The most distinctive residue of this site is an isoleucine: a greasy side chain on a strand of the target, in a neighbourhood rich in acids and hydroxyls. The target is a DUF6894 domain-containing protein from Rhizobium sp. BK313, and the binder is a nanobody. No experiment stands behind what follows: the structures are modelled, and every effect on binding is a computed prediction.

Target sequence: MTKVFFTTTDKDGVIVGDTGYDYPDLIAAIAQAKATLAEMASDNIPLQAGDVLSVSIENVRRDTVATMRLVFQIEFPTSAV

Starting nanobody sequence: QVQLVESGGGLVQAGGSLRLSCAASRSSRIPAYMGWYRQAPGKQRELVADISSAGVTNYADSVKGRFTIARDNAKNTAYLQMNSLKPEDTAVYYCNAPLFKSREVELWGQGTQVTVSS

Structure prediction before any mutation:
């Protein structure tokens, strides 16, 4: 088991988690962080081009050991047909 | 930065009522849950009640039938109506708002003292 902390960032700002959570390993914590990031994206509707959402995983020393980001973009190509 | 702003609480005689409020300020996000925990001196913090964004409520057995939790998602505010208060309800009440269903990131209020005298 390893204890980790999560920090989220969106357009409203940064929320630093003060509660640690135990996972079998970092891979399990990343899987949970991915699920959280997906939920953040669902909650921020409508998304605008350039929006960045992130979830960071920190160890007990508060070192960041992984960061996952979602970047939303809209592209309107001007290609001639 | 999202913050929880708490109000309500105070001193009341046994059998009386109080209403706590908790607002999630400066947030476009509706928290997955809002609720209260309480902590009496020398005891562990315990869940009192929470409510999901869909309105599903959960109560500790010790408060069922006496406390009612509600939320107004448009105002990002939760309310705890506490009726038939007992001296055993005396504690610091902390608003808690897990932002996600998995509860990995959560907000905590500063705490509100509730004192019930006999």
């Amino acid at each position: 088991m390893t204890k980790v902390f999560f920090t989220t960032t969106d357009k409203d700002g940064v929320i630093v988690g003060d509660t640690g959570y135990d996972y079998p390993d970092l891979i399990a914590a990343i899987a949970q962080a991915k699920a959280t990031l997906a939920e953040m994206a669902s909650d921020n509707i409508p998304l605008q081009a350039g929006d960045v959402l992130s979830v960071s995983i920190e160890n007990v020393r508060r070192d960041t050991v992984a960061t996952m980001r979602l970047v939303f973009q809209i592209e309107f190509p001007t290609s001639a047909v | 930065q999202v913050q929880l702003v708490e109000s309500g609480g105070g001193l009341v005689q046994a059998g009386g009522s109080l209403r706590l409020s908790c607002a999630a300020s400066r947030s476009s996000r509706i928290p997955a849950y809002m609720g209260w925990y309480r902590q009496a001196p020398g005891k562990q913090r315990e869940l009192v009640a929470d409510i999901s964004s869909a309105g599903v409520t959960n109560y500790a057995d010790s408060v069922k039938g006496r406390f009612t939790i509600a939320r107004d998602n448009a105002k990002n505010t939760a309310y705890l109506q506490m009726n038939s208060l007992k001296p055993e309800d005396t504690a610091v009440y902390y608003c808690n708002a897990p932002l996600f269903k998995s509860r990995e990131v959560e907000l905590w209020g500063q705490g509100t003292q509730v004192t019930v005298s006999s």

Residues are numbered sequentially along each chain. The isoleucine is target I15, and in the starting design binder residues V2, L99 and V105 all pack against it. The third loop, CDR3, supplies most of the interface. Its F100 rests on target T8, T36, E39 and M40, while E104 lies over target F6, Y21 and Q32. From CDR1, binder R29 forms salt bridges with target D10 and D43, and S28 hydrogen-bonds to target D12. Each round below changes the current lead, meaning the best design so far; at the outset that is the starting design.

The first round tries R103I in CDR3. R103 holds target Y21 through a backbone hydrogen bond, with no recorded contact from its long, charged side chain. Think of R103I as a neutral edit for binding, by the model's estimate; the current lead stays. I103 gives up the backbone bond and packs on target F6, Q32 and T36, while neighbouring S102 shifts its hydrogen bonding from Q32 to E39. Greasy contact probably offsets the lost bond.

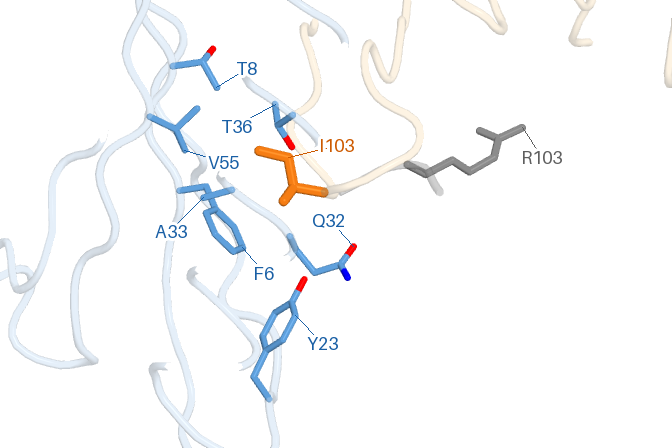
R103I, with the old binder laid onto the new pose: old side chain gray, new one orange, and target residues including F6, Q32 and T36 in blue. Here and below, any dashes link polar atoms that lie close in one sampled model; the text goes by what most predictions agree on, which may be fewer bonds.

The next round moves to CDR1 with S28D. S28 hydrogen-bonds to target D12 through both its backbone and its side chain. S28D within the binding region of the binder is predicted to disfavor binding to the target, so the lead is unchanged. The model finds no placement of the variant it can trust, which leaves no new contacts to read. A likely reason is charge: the swap sets an acid beside the acid D12.

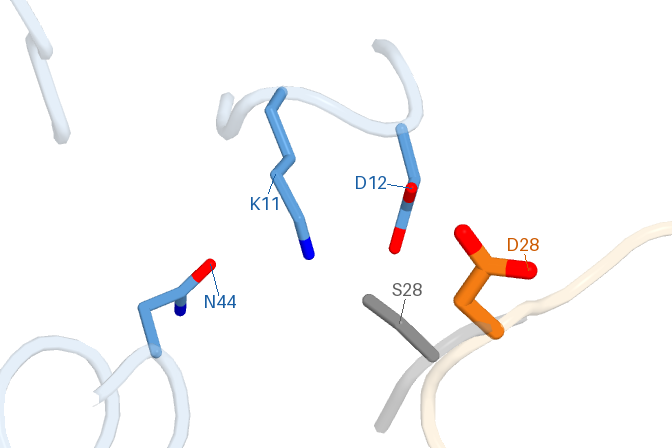
S28D beside target K11, D12 and N44.

V105P returns to CDR3, where V105 packs on target I15. The V105P variant is thought to leave this binder less able to bind the target, and the prediction keeps V105 in the lead. Again the modelled pose is too uncertain to interpret. Proline is also nonpolar, so lost greasiness is a poor explanation; its rigid ring may instead restrict the loop.

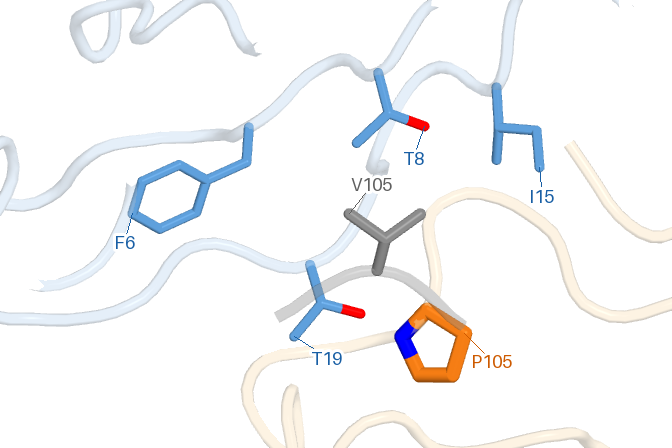
V105P laid onto the earlier design's pose, near target F6, T8, I15 and T19.

S27R changes a CDR1 serine at the edge of the interface, which makes only a glancing contact with target D12. Think of S27R as a neutral edit for binding, as predicted; it is not carried forward. The arginine has the right charge to attract D12, but the model shows it making no lasting contact with the target, which fits the flat result.

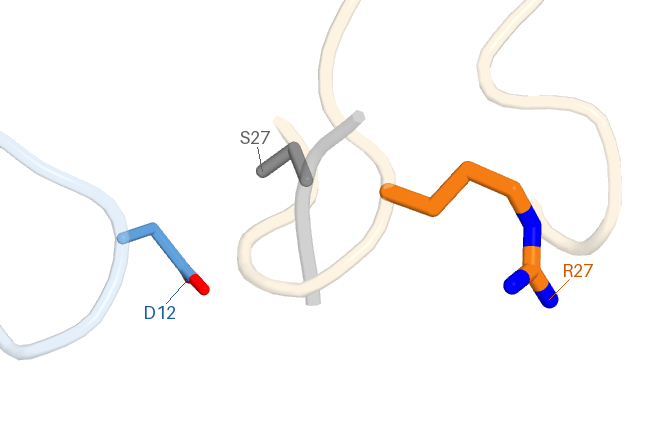
S27R and the nearby target residue D12.

S27K puts the other long basic side chain at the same place, again replacing that glancing touch on D12. S27K within the binding region of the binder has a predicted neutral influence on binding to the target, and the lead stands. K27 also fails to hold on to the target. Nearby, the side chain of R26 gains a hydrogen bond to the backbone of D12 while S28 loses its backbone bond to D12, a trade that may explain the level outcome.

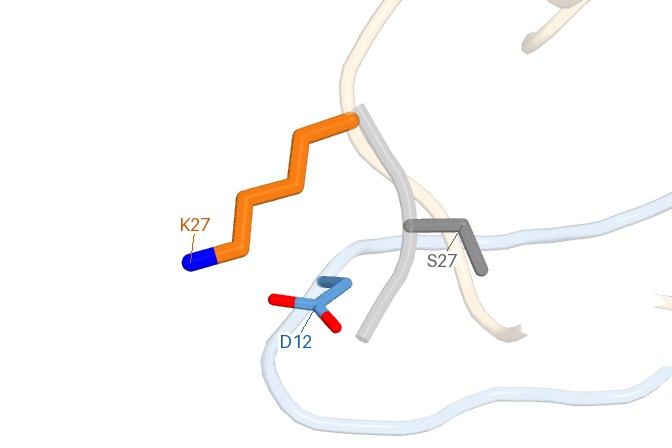
S27K and the nearby target residue D12.

K101L alters a CDR3 residue that meets target E39 twice, through a backbone hydrogen bond and through side-chain packing. The K101L variant is thought to leave this binder less able to bind the target, a prediction that leaves K101 in place. No dependable pose emerges for the variant. Leucine keeps some greasy bulk but loses the positive charge that suits an acidic neighbour, a plausible cause.

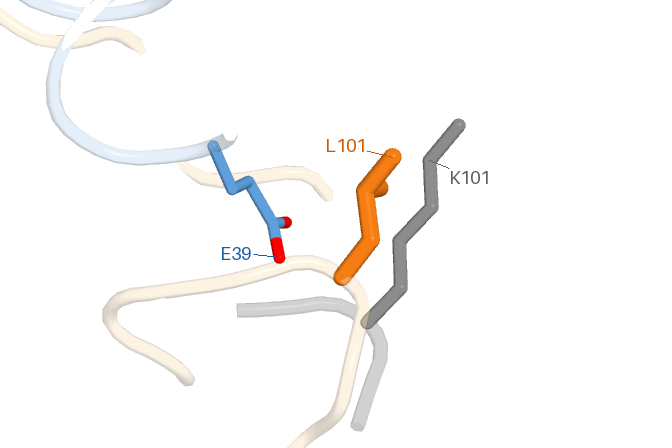
K101L facing target E39.

E106D shortens an acid near the end of CDR3. E106 hydrogen-bonds to target T19. Think of E106D as an upgrade to binding, on the model's prediction; it becomes the current lead. D106 keeps T19, adds a hydrogen bond to Y21, and pairs backbone to backbone with D18. Framework W108 also gains hydrogen bonds to D18 and T19, and the Q1 side chain gains one to the backbone of V16, although V105 gives up its packing on I15. The shorter acid probably lets this end of the loop sit closer to the strand.

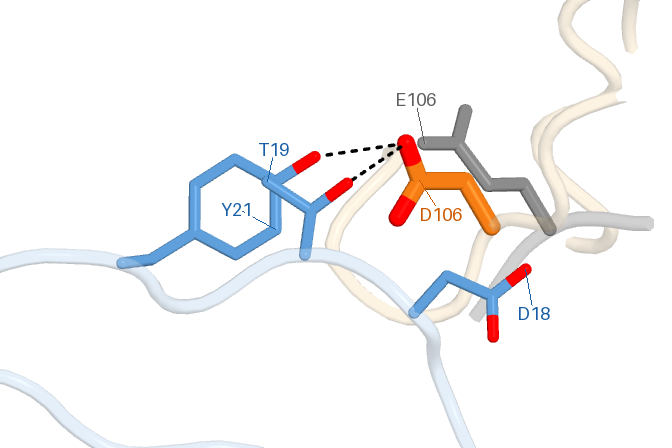
E106D with target D18, T19 and Y21.

L99S, made on the lead that now carries D106, replaces a leucine packed on target I15. L99S within the binding region of the binder strongly disfavors binding to the target, according to the prediction, and L99 remains. The variant has no pose worth reading in detail. Serine is small and polar, a poor partner for an isoleucine, which probably accounts for much of the loss.

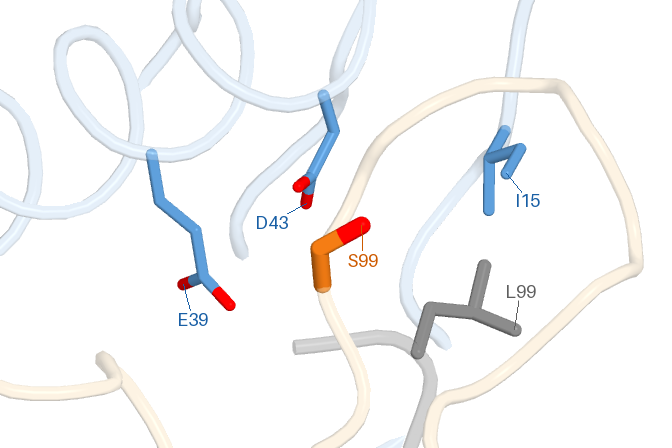
L99S near target I15, E39 and D43.

E104Y swaps an acid in mid-CDR3 for a large aromatic. In the current lead, E104 packs on target F6, Y21, Q32 and T36 and hydrogen-bonds to T36. The E104Y variant is thought to leave this binder less able to bind the target, so by prediction E104 stays. The model cannot settle on how the variant docks. Tyrosine's extra bulk may not fit a spot where the acid is already closely surrounded.

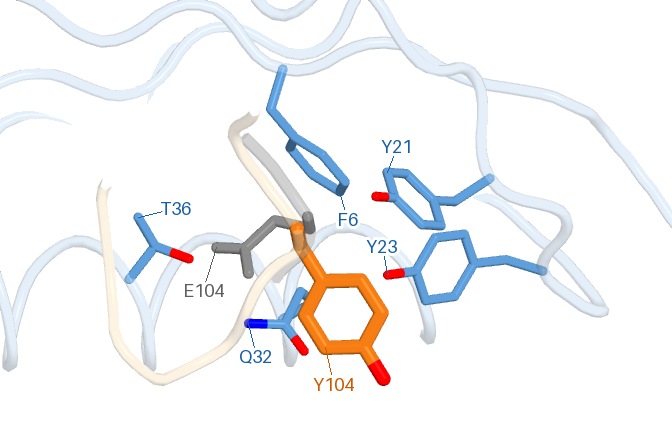
E104Y among target F6, Y21, Y23, Q32 and T36.

S102T adds a single methyl group to a CDR3 serine that hydrogen-bonds to target Q32. Think of S102T as a large upgrade to binding, in the model's prediction; it joins E106D in the current lead. T102 holds Q32 through its backbone, hydrogen-bonds to T36 and packs on A35, while E104 gains a hydrogen bond to Q32. Threonine keeps the hydroxyl and adds a small greasy surface, which likely suits a site offering both an alanine and polar groups.

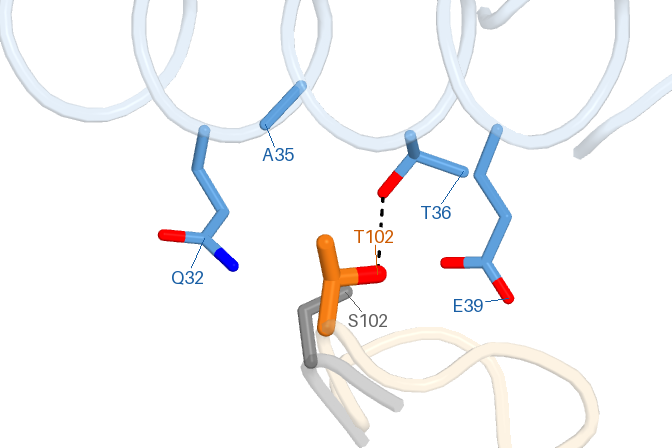
S102T with target Q32, A35, T36 and E39.

R103G revisits the arginine whose backbone bonds to target Y21, now with T102 beside it. R103G within the binding region of the binder is predicted to disfavor binding to the target by a wide margin, and R103 stays. G103 only grazes Q32, T36 and E39. T102 loses its contacts with A35 and T36, and K101 its packing on E39, despite new hydrogen bonds from T102's backbone to E39 and from E104 to Y23. Glycine's flexibility may loosen this stretch of loop.

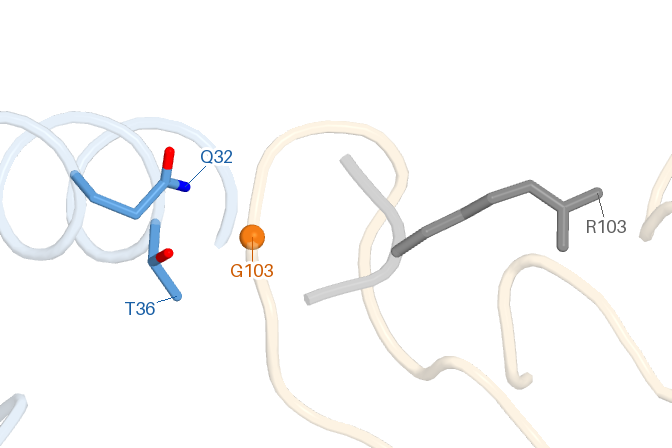
R103G, with the old binder laid onto the new pose, near target Q32 and T36.

L99A trims the leucine that packs on target I15 to a single methyl group. The L99A variant is thought to leave this binder far less able to bind the target, and on that prediction the lead keeps L99. No reliable pose is available. Alanine is nonpolar but small, so lack of reach towards I15 is the likeliest fault.

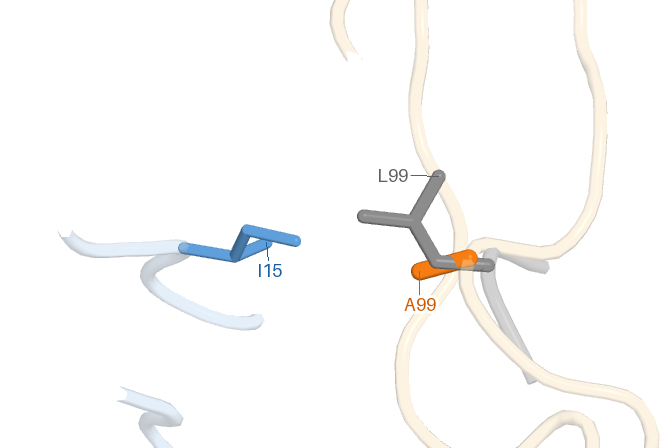
L99A facing target I15.

R103E reverses the charge at the position that bonds to Y21 through its backbone. Think of R103E as a severe downgrade to binding, as modelled; the lead is unchanged. The variant's placement is too doubtful to say what E103 would touch. A negative charge may be unwelcome near the target's acids, but since the arginine side chain has no recorded contact, the cause stays open.

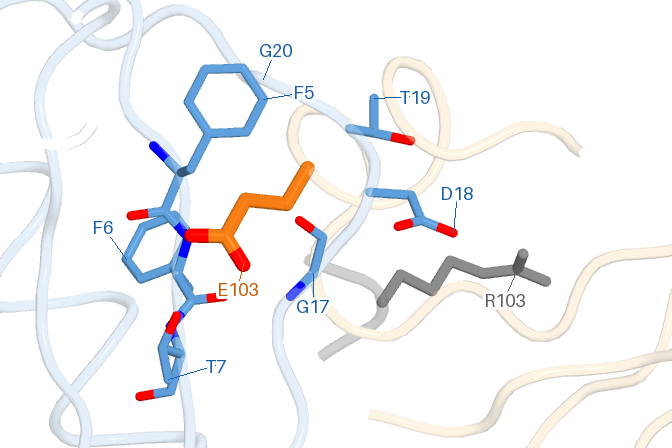
R103E laid onto the earlier design's pose, near target residues including F6, D18 and T19.

R103N offers a shorter, uncharged polar side chain in place of the same arginine and its backbone bond to Y21. R103N within the binding region of the binder strongly disfavors binding to the target, the model predicts, and R103 is retained. N103 keeps no stable contact. E104 exchanges its bond to T36 for one to Y23, V105 leaves T8, and Q1 loses V16, while V2 and S28 gain backbone bonds to V14 and D12. These mixed changes do not clearly explain so large a drop.

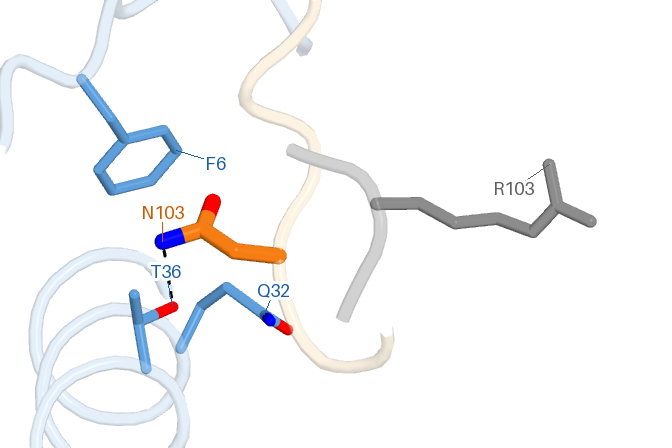
R103N near target F6, Q32 and T36.

V105T swaps a valine, which in the current lead packs on target T8, for a polar residue of similar size. The V105T variant is thought to leave this binder far less able to bind the target, so the prediction favors keeping V105. The pose is again unresolved. With shape nearly preserved, the added polarity is the probable culprit.

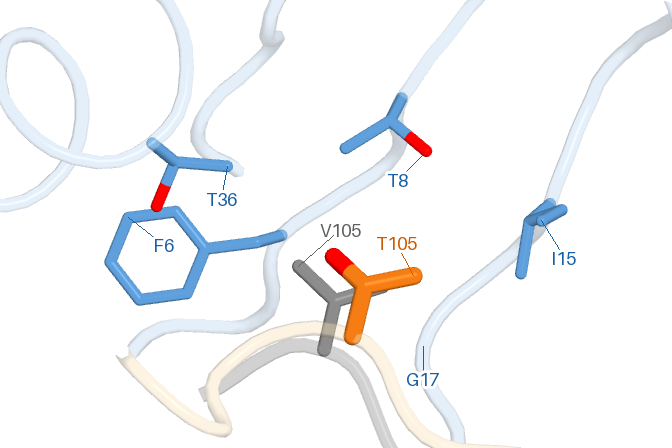
V105T near target F6, T8, I15, G17 and T36.

L99F enlarges the side chain on target I15, exchanging leucine for an aromatic ring. Think of L99F as an upgrade to binding, again by prediction; it enters the lead. F99 still packs on I15, and L107 now joins it there, while Q1 loses its hydrogen bond to V16 and E104 its bond to Q32. The broader greasy surface plausibly outweighs those two losses.

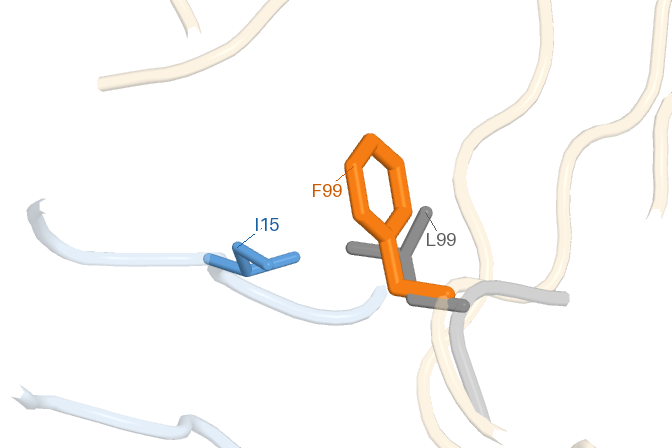
L99F packed against target I15.

The overall best design is therefore the starting nanobody with L99F + S102T + E106D, predicted to bind far better than the start.

Final nanobody sequence: QVQLVESGGGLVQAGGSLRLSCAASRSSRIPAYMGWYRQAPGKQRELVADISSAGVTNYADSVKGRFTIARDNAKNTAYLQMNSLKPEDTAVYYCNAPFFKTREVDLWGQGTQVTVSS

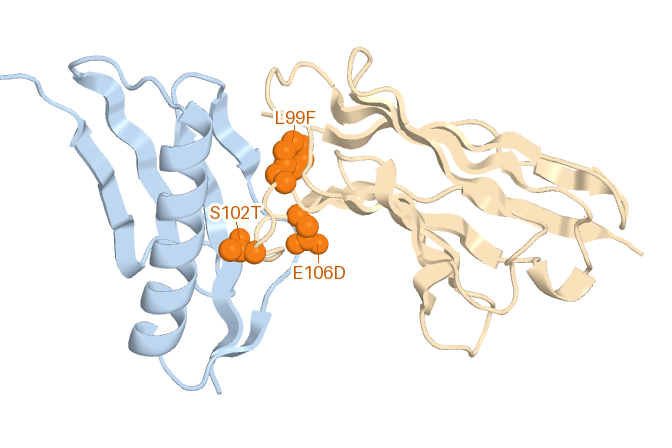
The whole final complex, with the target pale blue, the binder pale orange, and the changed side chains F99, T102 and D106 as orange spheres.

The predictions favor a binder that covers target I15 with greasy side chains. Position 99 carries much of this: phenylalanine is preferred to leucine, while alanine and serine are too small. V105 belongs to the same patch and is best left as valine, since both proline and threonine are disfavored. At position 102, threonine suits the A35 and T36 surface better than serine, and at 106 the shorter acid serves T19, Y21 and the D18 backbone better than glutamate.

Charge needs care. K101 beside target E39 is worth keeping over leucine, and an acid at position 28, next to D12, is best avoided. Position 27 tolerates arginine or lysine without gaining from either. E104 is preferred to tyrosine among F6, Y21, Q32 and T36. R103 is the least understood: isoleucine is level in the starting design, whereas glycine, glutamate and asparagine are strongly disfavored in the later lead, so the surroundings may matter as much as the side chain. R29, which bridges D10 and D43, and F100, which covers T8, T36, E39 and M40, look important from their contacts, but no swap tests them. The three accepted swaps were each judged on top of those before, so their separate worth in other combinations remains unknown.